Scientist: One target arginine lies amid a cluster of acidic binder side chains, where both helices of our 77-residue minibinder reach it. The target is a head-tail adaptor protein from Mycobacteriales.

Target sequence: MIPKRLLPQKVTYAPYLGSGPEGDVYDDPITVPARVQFQNKLIRDNTGVEVISAATIYLQPQTTPPTVGTLVDLPDGTSRPVIAFALTVGARTTELLTVEVS

Starting binder: SKFLRMLEEIESDMFDMLQNMQDAIDLNQQIADEDGDKKKKREALRRKKMVAEMFNKNAIPFNKLSDIIDKIEELLQ

Structure prediction before any mutation:
């Protein structure tokens, strides 16, 4: 687990619970420790399309990560949709959820 | 303390360095997956391996620094 001191900000998002008869179901919003880097970078989304990430968010692993399209409330007061996420595993620095938002 | 804050700043900088290396690993894997010249694929995989070795080499002192900071914070409790 990455030390909490490396995650000095907080972000808020509603976990996706699944699809139901009346559409997508989300849980109540949660606020979690985060490290937010506001830096434009070109990435590929999950369909292979090139998109621009406006910020990269590092989190501890989450049972329900912020899925693509989820709005994440950032420390600068903006809300931005998730365009990609990946879980890395390994040494202390590799147990990390990385989220890209636009 | 000023000394502890300096260590935490170094830890933070090493974290960013490791993430930059991960980005480079991912980029070279993406290049290797692109259709095209087999020489370009081989070169991208060679660069990926080299950066992965750098990542692993630097992860060791990062983890040691994090452990030292953890211990200092424990002693100050």
């Amino acid at each position: 687990m990455i030390p909490k001191r490396l995650l000095p900000q907080k972000v808020t998002y509603a976990p996706y619970l699944g699809s139901g008869p009346e559409g997508d179901v989300y849980d109540d919003p949660i606020t979690v420790p985060a490290r937010v880097q506001f830096q434009n970078k070109l990435i590929r989304d999950n369909t292979g399309v090139e998109v621009i990430s406006a910020a990269t968010i590092y989190l501890q692993p989450q049972t329900t990560p912020p899925t693509v399209g989820t709005l994440v409330d950032l420390p600068d007061g903006t809300s931005r949709p998730v365009i990609a996420f990946a879980l890395t595993v390994g040494a202390r620095t590799t147990e990390l959820l990385t989220v890209e938002v636009s | 303390s000023k000394f502890l804050r300096m260590l935490e700043e170094i830890e933070s900088d090493m974290f960013d360095m490791l993430q930059n290396m991960q980005d480079a690993i991912d980029l070279n894997q993406q290049i290797a997956d692109e259709d095209g010249d087999k020489k370009k694929k081989r070169e991208a995989l060679r660069r990926k391996k080299m950066v992965a070795e750098m990542f692993n080499k630097n992860a060791i002192p990062f983890n040691k620094l994090s452990d030292i900071i953890d211990k200092i914070e424990e002693l100050l409790q």

Colleague: That is the target's Arg5, salt-bridged to the binder's Glu11, Asp70 and Glu73. Every structure and outcome here is a computer prediction, with no laboratory measurement. Each variant is built on, and compared with, the best binder so far, the baseline.

Scientist: The binder's Phe15, in helix 1, nestles against target Ile2, Leu6, Arg35, Tyr58 and Leu96. What is expected of p.Phe15Ile?

Colleague: Binding is likely impaired relative to the baseline. Ile15 reaches only Leu6, so a shorter, branched side chain probably underfills this largely hydrophobic patch. The binder's Glu34 also ends up near the like-charged target Glu50.

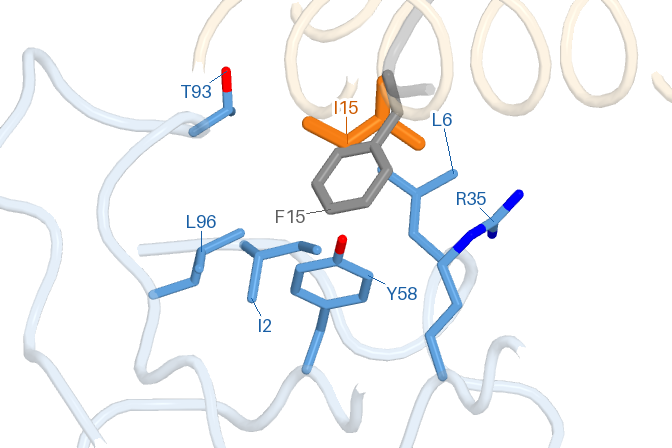
The p.Phe15Ile substitution, with the old side chain gray, the new one orange, and target residues including Leu6, Arg35 and Tyr58 blue. These views use one predicted model apiece and draw its polar contacts as dashes; a bond that most other predictions lack is treated as absent in the text.

Scientist: Does binding rise with p.Ser12Glu + p.Gln22Phe? In helix 1, Ser12 hydrogen-bonds to target Arg35, while Gln22 has no lasting contact.

Colleague: No, it is predicted to fall. Glu12 trades that bond for contact with target Leu6, and Phe22 meets target Thr88. The lost bond may matter, but either substitution could be responsible.

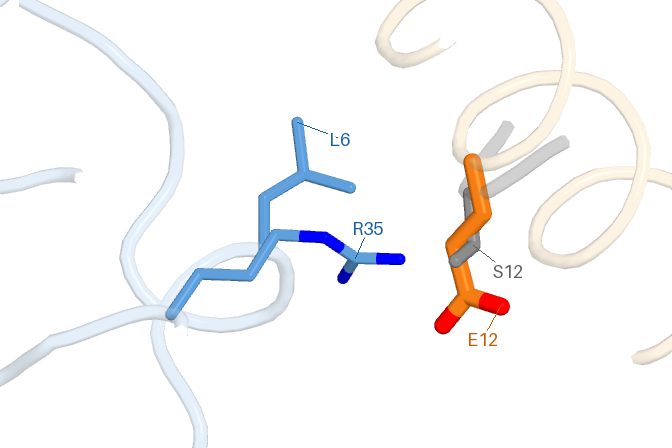
The p.Ser12Glu substitution beside target Leu6 and Arg35.

Scientist: How would you characterise p.Phe15Val + p.Ser66Asp? Phe15 occupies the hydrophobic patch, and Ser66, in helix 2, has a backbone hydrogen bond with target Arg5.

Colleague: Very unfavourable: modelled binding suffers badly, and the binder cannot be placed reliably. Valine may leave the patch emptier still, though aspartate's share is unknown.

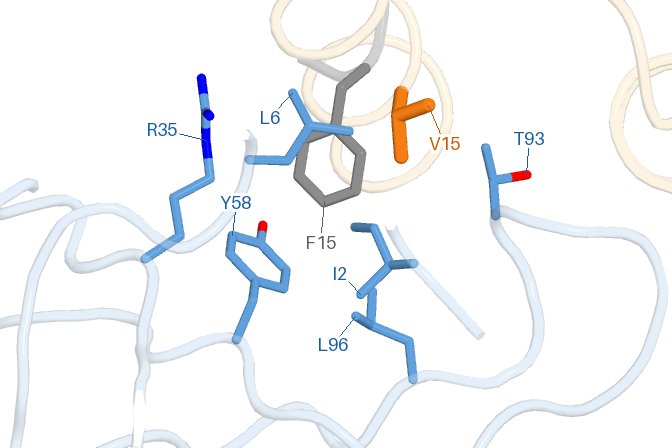
The p.Phe15Val substitution overlaid on the earlier pose, with target Leu6, Arg35 and Tyr58.

Scientist: How does affinity change with p.Glu8Gln + p.Glu34Arg? Glu8, in helix 1, leans on target Arg5, and Glu34, in the loop, salt-bridges target Arg44.

Colleague: Predicted affinity rises, and both substitutions enter the baseline. Gln8 only grazes Arg5, while Arg34 pairs with target Glu50 instead. The target offers the loop partners of either charge, so exchanging salt bridges does not clearly explain the gain.

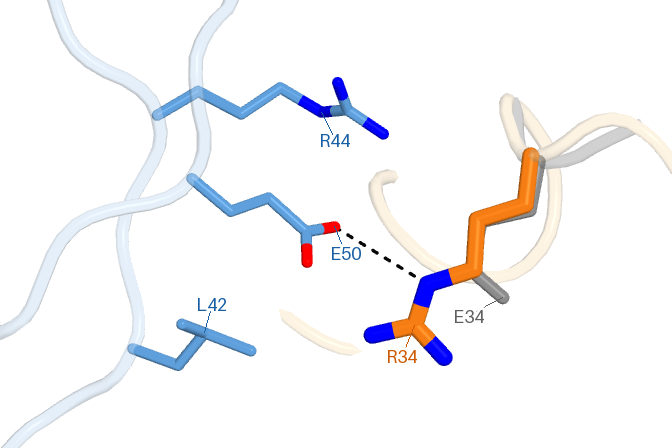
The p.Glu34Arg substitution near target Arg44 and Glu50, with the old binder overlaid on the new pose.

Scientist: What about p.Gln8Trp + p.Ser12Tyr? Gln8 brushes target Arg5, and Ser12 hydrogen-bonds to target Arg35.

Colleague: Binding is likely weaker than the baseline's. Trp8 still hardly reaches Arg5, and Tyr12 lies against target Leu6 and Arg35 without serine's hydrogen bonding. That loss may outweigh new bonds elsewhere, to target Leu42 and Thr93, although the substitutions are not separated.

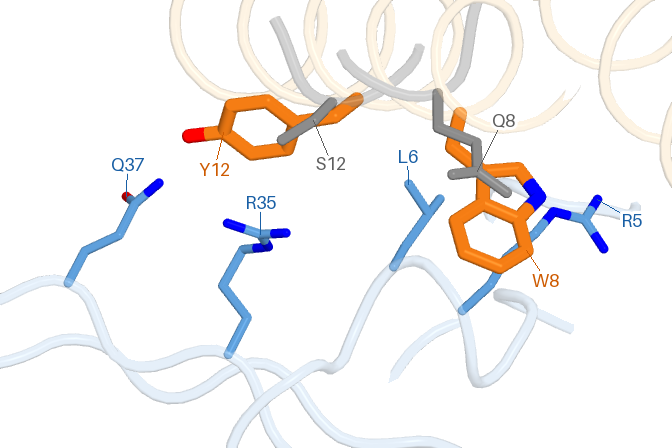
The p.Gln8Trp + p.Ser12Tyr pair with target Arg5, Leu6 and Arg35.

Scientist: Does p.Phe15Tyr raise binding? It adds a hydroxyl to the ring lying in the hydrophobic patch.

Colleague: No, predicted binding falls sharply. Tyr15 keeps target Ile2, Leu6 and Arg35 and adds Ala91, but loses Tyr58 and Leu96. The polar hydroxyl probably fits poorly and displaces the ring. New helix 2 contacts with target Arg5 and Arg92 do not compensate.

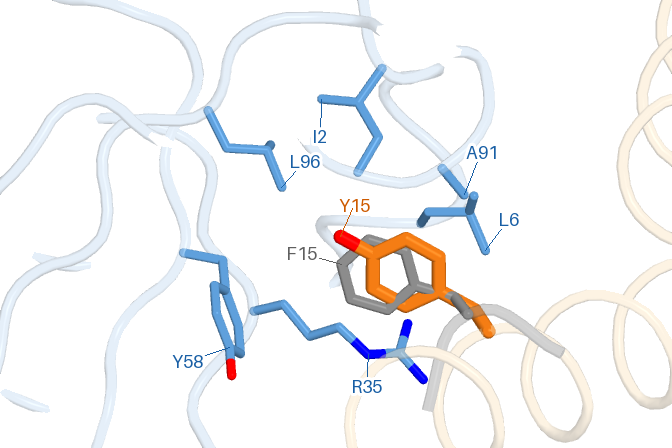
The p.Phe15Tyr substitution among target residues including Tyr58, Ala91 and Leu96.

Scientist: Gln19, a turn along the binder's helix, rests on target Tyr58. What is the effect of p.Gln19Ile?

Colleague: Neutral: computed binding is essentially unaltered, so Gln19 stays. Ile19 also meets Tyr58, but the binder's Phe15 loses Tyr58 and its Gln30 loses target Arg44. Those losses may cancel any benefit from a more hydrophobic side chain.

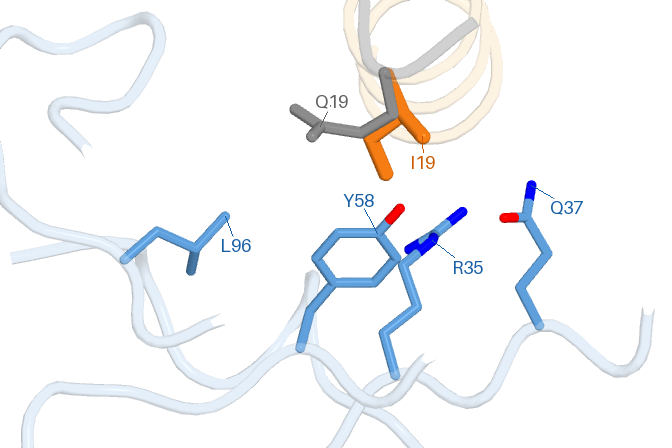
The p.Gln19Ile substitution near target Tyr58 and Leu96.

Scientist: What happens with p.Glu11Asp + p.Phe55Lys? Glu11, in helix 1, salt-bridges target Arg5 and lies against it and Leu6. Phe55, in helix 2, touches target Ala91.

Colleague: Predicted affinity falls steeply, leaving no dependable bound arrangement. Aspartate may be too short for glutamate's role, or lysine may put a charge against a nonpolar surface, or both.

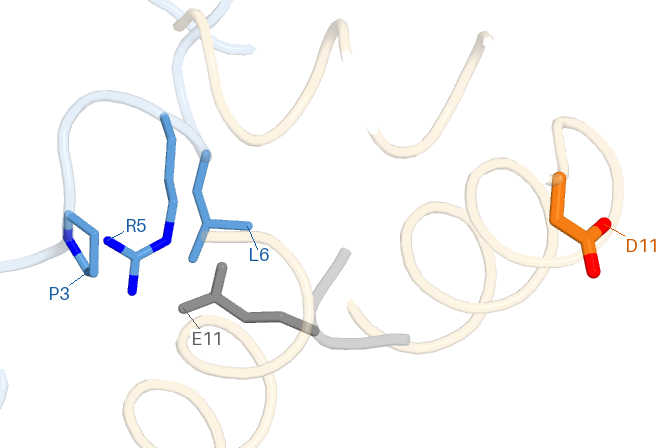
The p.Glu11Asp substitution overlaid on the earlier pose, with target Pro3, Arg5 and Leu6.

Scientist: Phe62, in helix 2, contacts target Leu6. What do you expect from p.Phe62Val?

Colleague: Binding is likely comparable to the baseline, which keeps Phe62. Val62 makes no persistent target contact, suggesting that this ring contributes little.

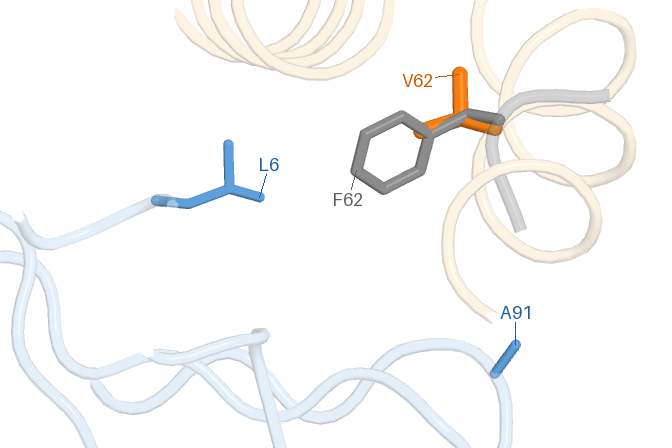
The p.Phe62Val substitution with target Leu6 and Ala91.

Scientist: Does binding rise after p.Phe55Ile + p.Asp70Ser? In helix 2, Phe55 meets target Ala91 and Asp70 salt-bridges target Arg5.

Colleague: No, it is expected to fall. Ile55 merely skims target Arg92, and Ser70 offers Arg5 an uncharged hydrogen bond. Reduced packing or lost charge pairing could explain it, despite new contacts from the binder's Ala59 and Ser66.

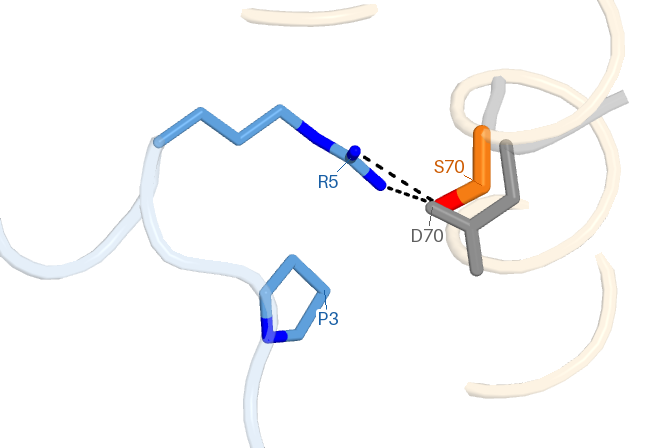
The p.Asp70Ser substitution beside target Pro3 and Arg5.

Scientist: The loop's Arg34 pairs with target Glu50. How would you characterise p.Arg34Asp?

Colleague: Neutral: predicted binding is about the same, and Arg34 remains. Asp34 pairs with target Arg44, so either charge apparently finds a partner. This hints that p.Glu8Gln mattered in the earlier gain, without isolating it.

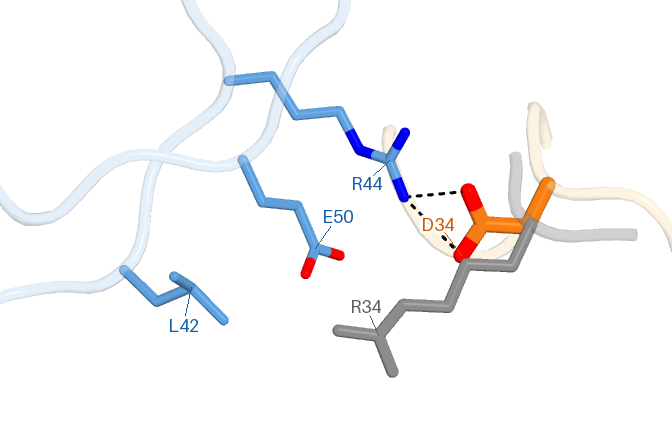
The p.Arg34Asp substitution with target Leu42, Arg44 and Glu50.

Scientist: How does affinity respond to p.Gln19Met + p.Ile69Trp? Gln19 sits against target Tyr58, and Ile69, in helix 2, against target Arg5.

Colleague: Predicted affinity falls a long way. Both new residues keep those partners, so the contacts do not explain it. Tryptophan might be too bulky beside Arg5, but that is conjecture.

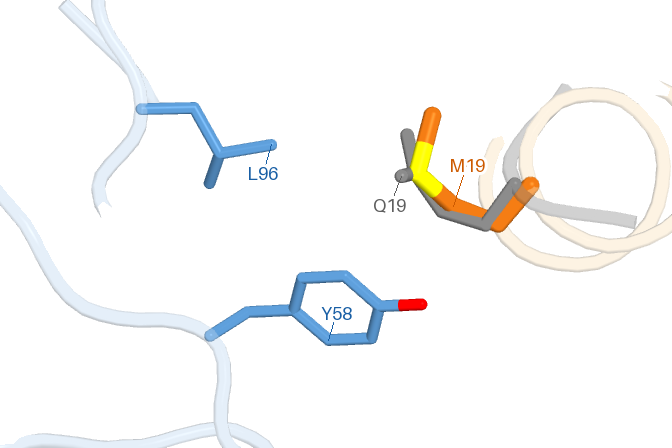
The p.Gln19Met substitution beside target Tyr58 and Leu96.

Scientist: And p.Phe62Ile + p.Asn63Leu? Phe62 touches target Leu6, while its neighbour Asn63 hydrogen-bonds to the backbone of target Ala91 and lies along Arg92.

Colleague: Binding is likely much impaired. Ile62 loses steady contact, and Leu63 only brushes target Arg92, Thr93 and Thr94. Since valine is tolerated at 62, suspicion falls on leucine, whose side chain cannot hydrogen-bond to that target loop.

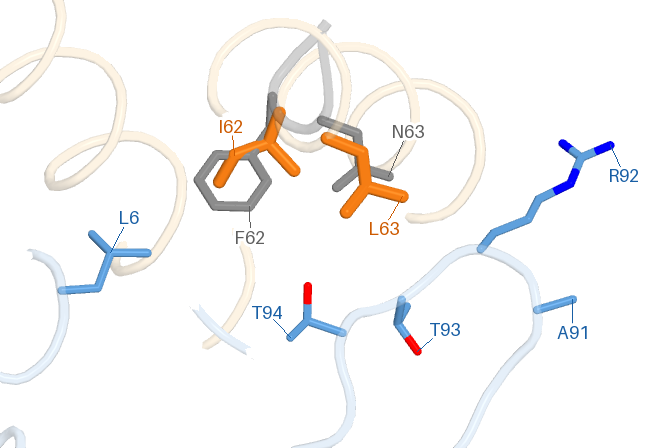
The p.Phe62Ile + p.Asn63Leu pair with target Leu6, Ala91 and Arg92.

Scientist: Does binding rise with p.Ala59Met + p.Ser66Asn? In helix 2, Ala59 touches target Ala91, and Ser66 has its backbone bond with target Arg5.

Colleague: Yes, it is predicted to rise, and both join the baseline. Those contacts persist, and Asn66 adds target Pro3. The binder's Gln22 now bonds to the backbone of target Val89, its Phe55 meets Val89, and its Phe62 meets Ala91. The pair may seat the binder more snugly, though neither can be credited alone.

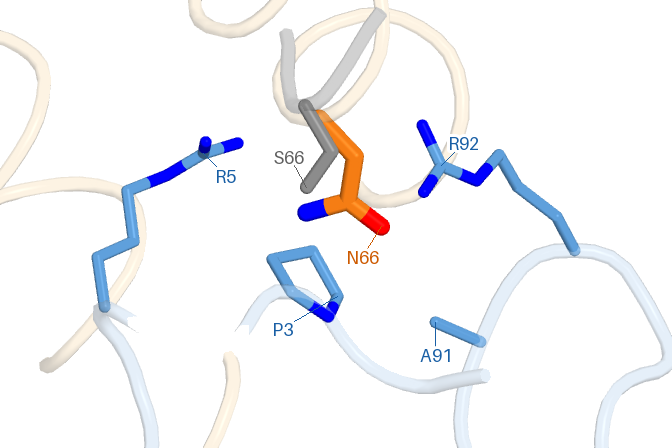
The p.Ser66Asn substitution with target Pro3, Arg5, Ala91 and Arg92.

Scientist: What is the effect of p.Ser12Asp + p.Ile69Tyr? Ser12 hydrogen-bonds to target Arg35, and Ile69 flanks target Arg5.

Colleague: Strongly unfavourable: modelled binding suffers greatly, and no trustworthy placement emerges. Both positions appear in earlier setbacks, so serine's bonding or isoleucine's compactness may be missed.

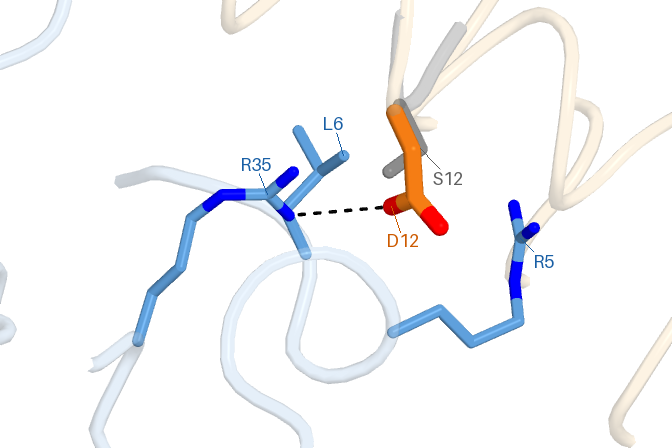
The p.Ser12Asp substitution overlaid on the earlier pose, with target Arg5, Leu6 and Arg35.

Scientist: Gln30, late in helix 1, rests on target Ile43 and Arg44. How does p.Gln30Ile change affinity?

Colleague: Predicted affinity rises, and Ile30 is kept. It retains both partners and adds target Leu42 and Glu50. A nonpolar side chain probably suits these strands, where even charged residues offer hydrocarbon stems. The gain comes despite losing the binder's Gln22 bond to Val89 and its Phe62 contact with Ala91.

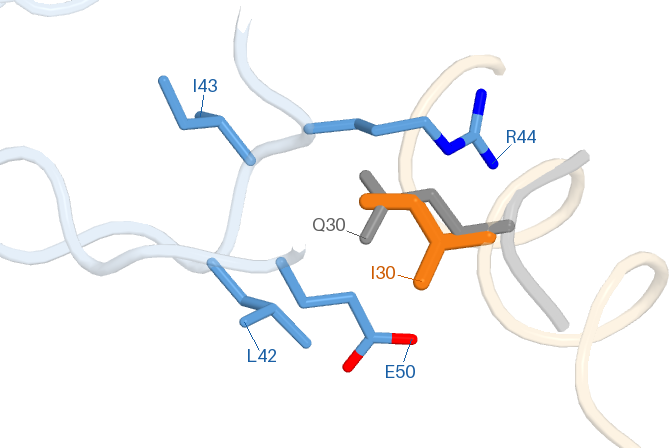
The p.Gln30Ile substitution with target Leu42, Ile43, Arg44 and Glu50.

Scientist: Which design is best overall?

Colleague: The one carrying p.Glu8Gln + p.Gln30Ile + p.Glu34Arg + p.Ala59Met + p.Ser66Asn. It is predicted to bind far better than the start, with a confidently modelled interface.

Final binder: SKFLRMLQEIESDMFDMLQNMQDAIDLNQIIADRDGDKKKKREALRRKKMVAEMFNKNMIPFNKLNDIIDKIEELLQ

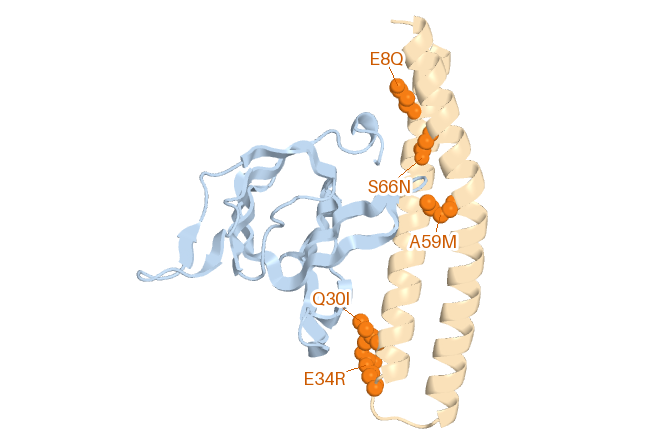
The final complex, with the target pale blue, the binder pale orange, and side chains that differ from the start as orange spheres.

Scientist: So what does this target want from a binder?

Colleague: In helix 1, the predictions favour phenylalanine at 15 for the hydrophobic patch and isoleucine at 30 for the strands; single substitutions support both. Paired changes suggest keeping a small, hydrogen-bonding serine at 12 for target Arg35. The binder's Asp16 and Asp23 salt-bridge target Arg35 and Lys41, though neither is varied.

Around target Arg5, the favoured binder has acids at 11, 70 and 73, isoleucine at 69 and asparagine at 66. Facing target Val89 to Arg92, it has nonpolar Phe55 and Met59, hydrogen-bonding Asn63 and acidic Asp67. These individual contributions are less certain. There is some freedom too: position 34 takes either charge, 19 accepts isoleucine and 62 accepts valine.

The predictions argue against shrinking Phe15 or giving it a hydroxyl and, more tentatively, against acidic or bulky residues at 12, aromatics at 69, and removing the amide at 63.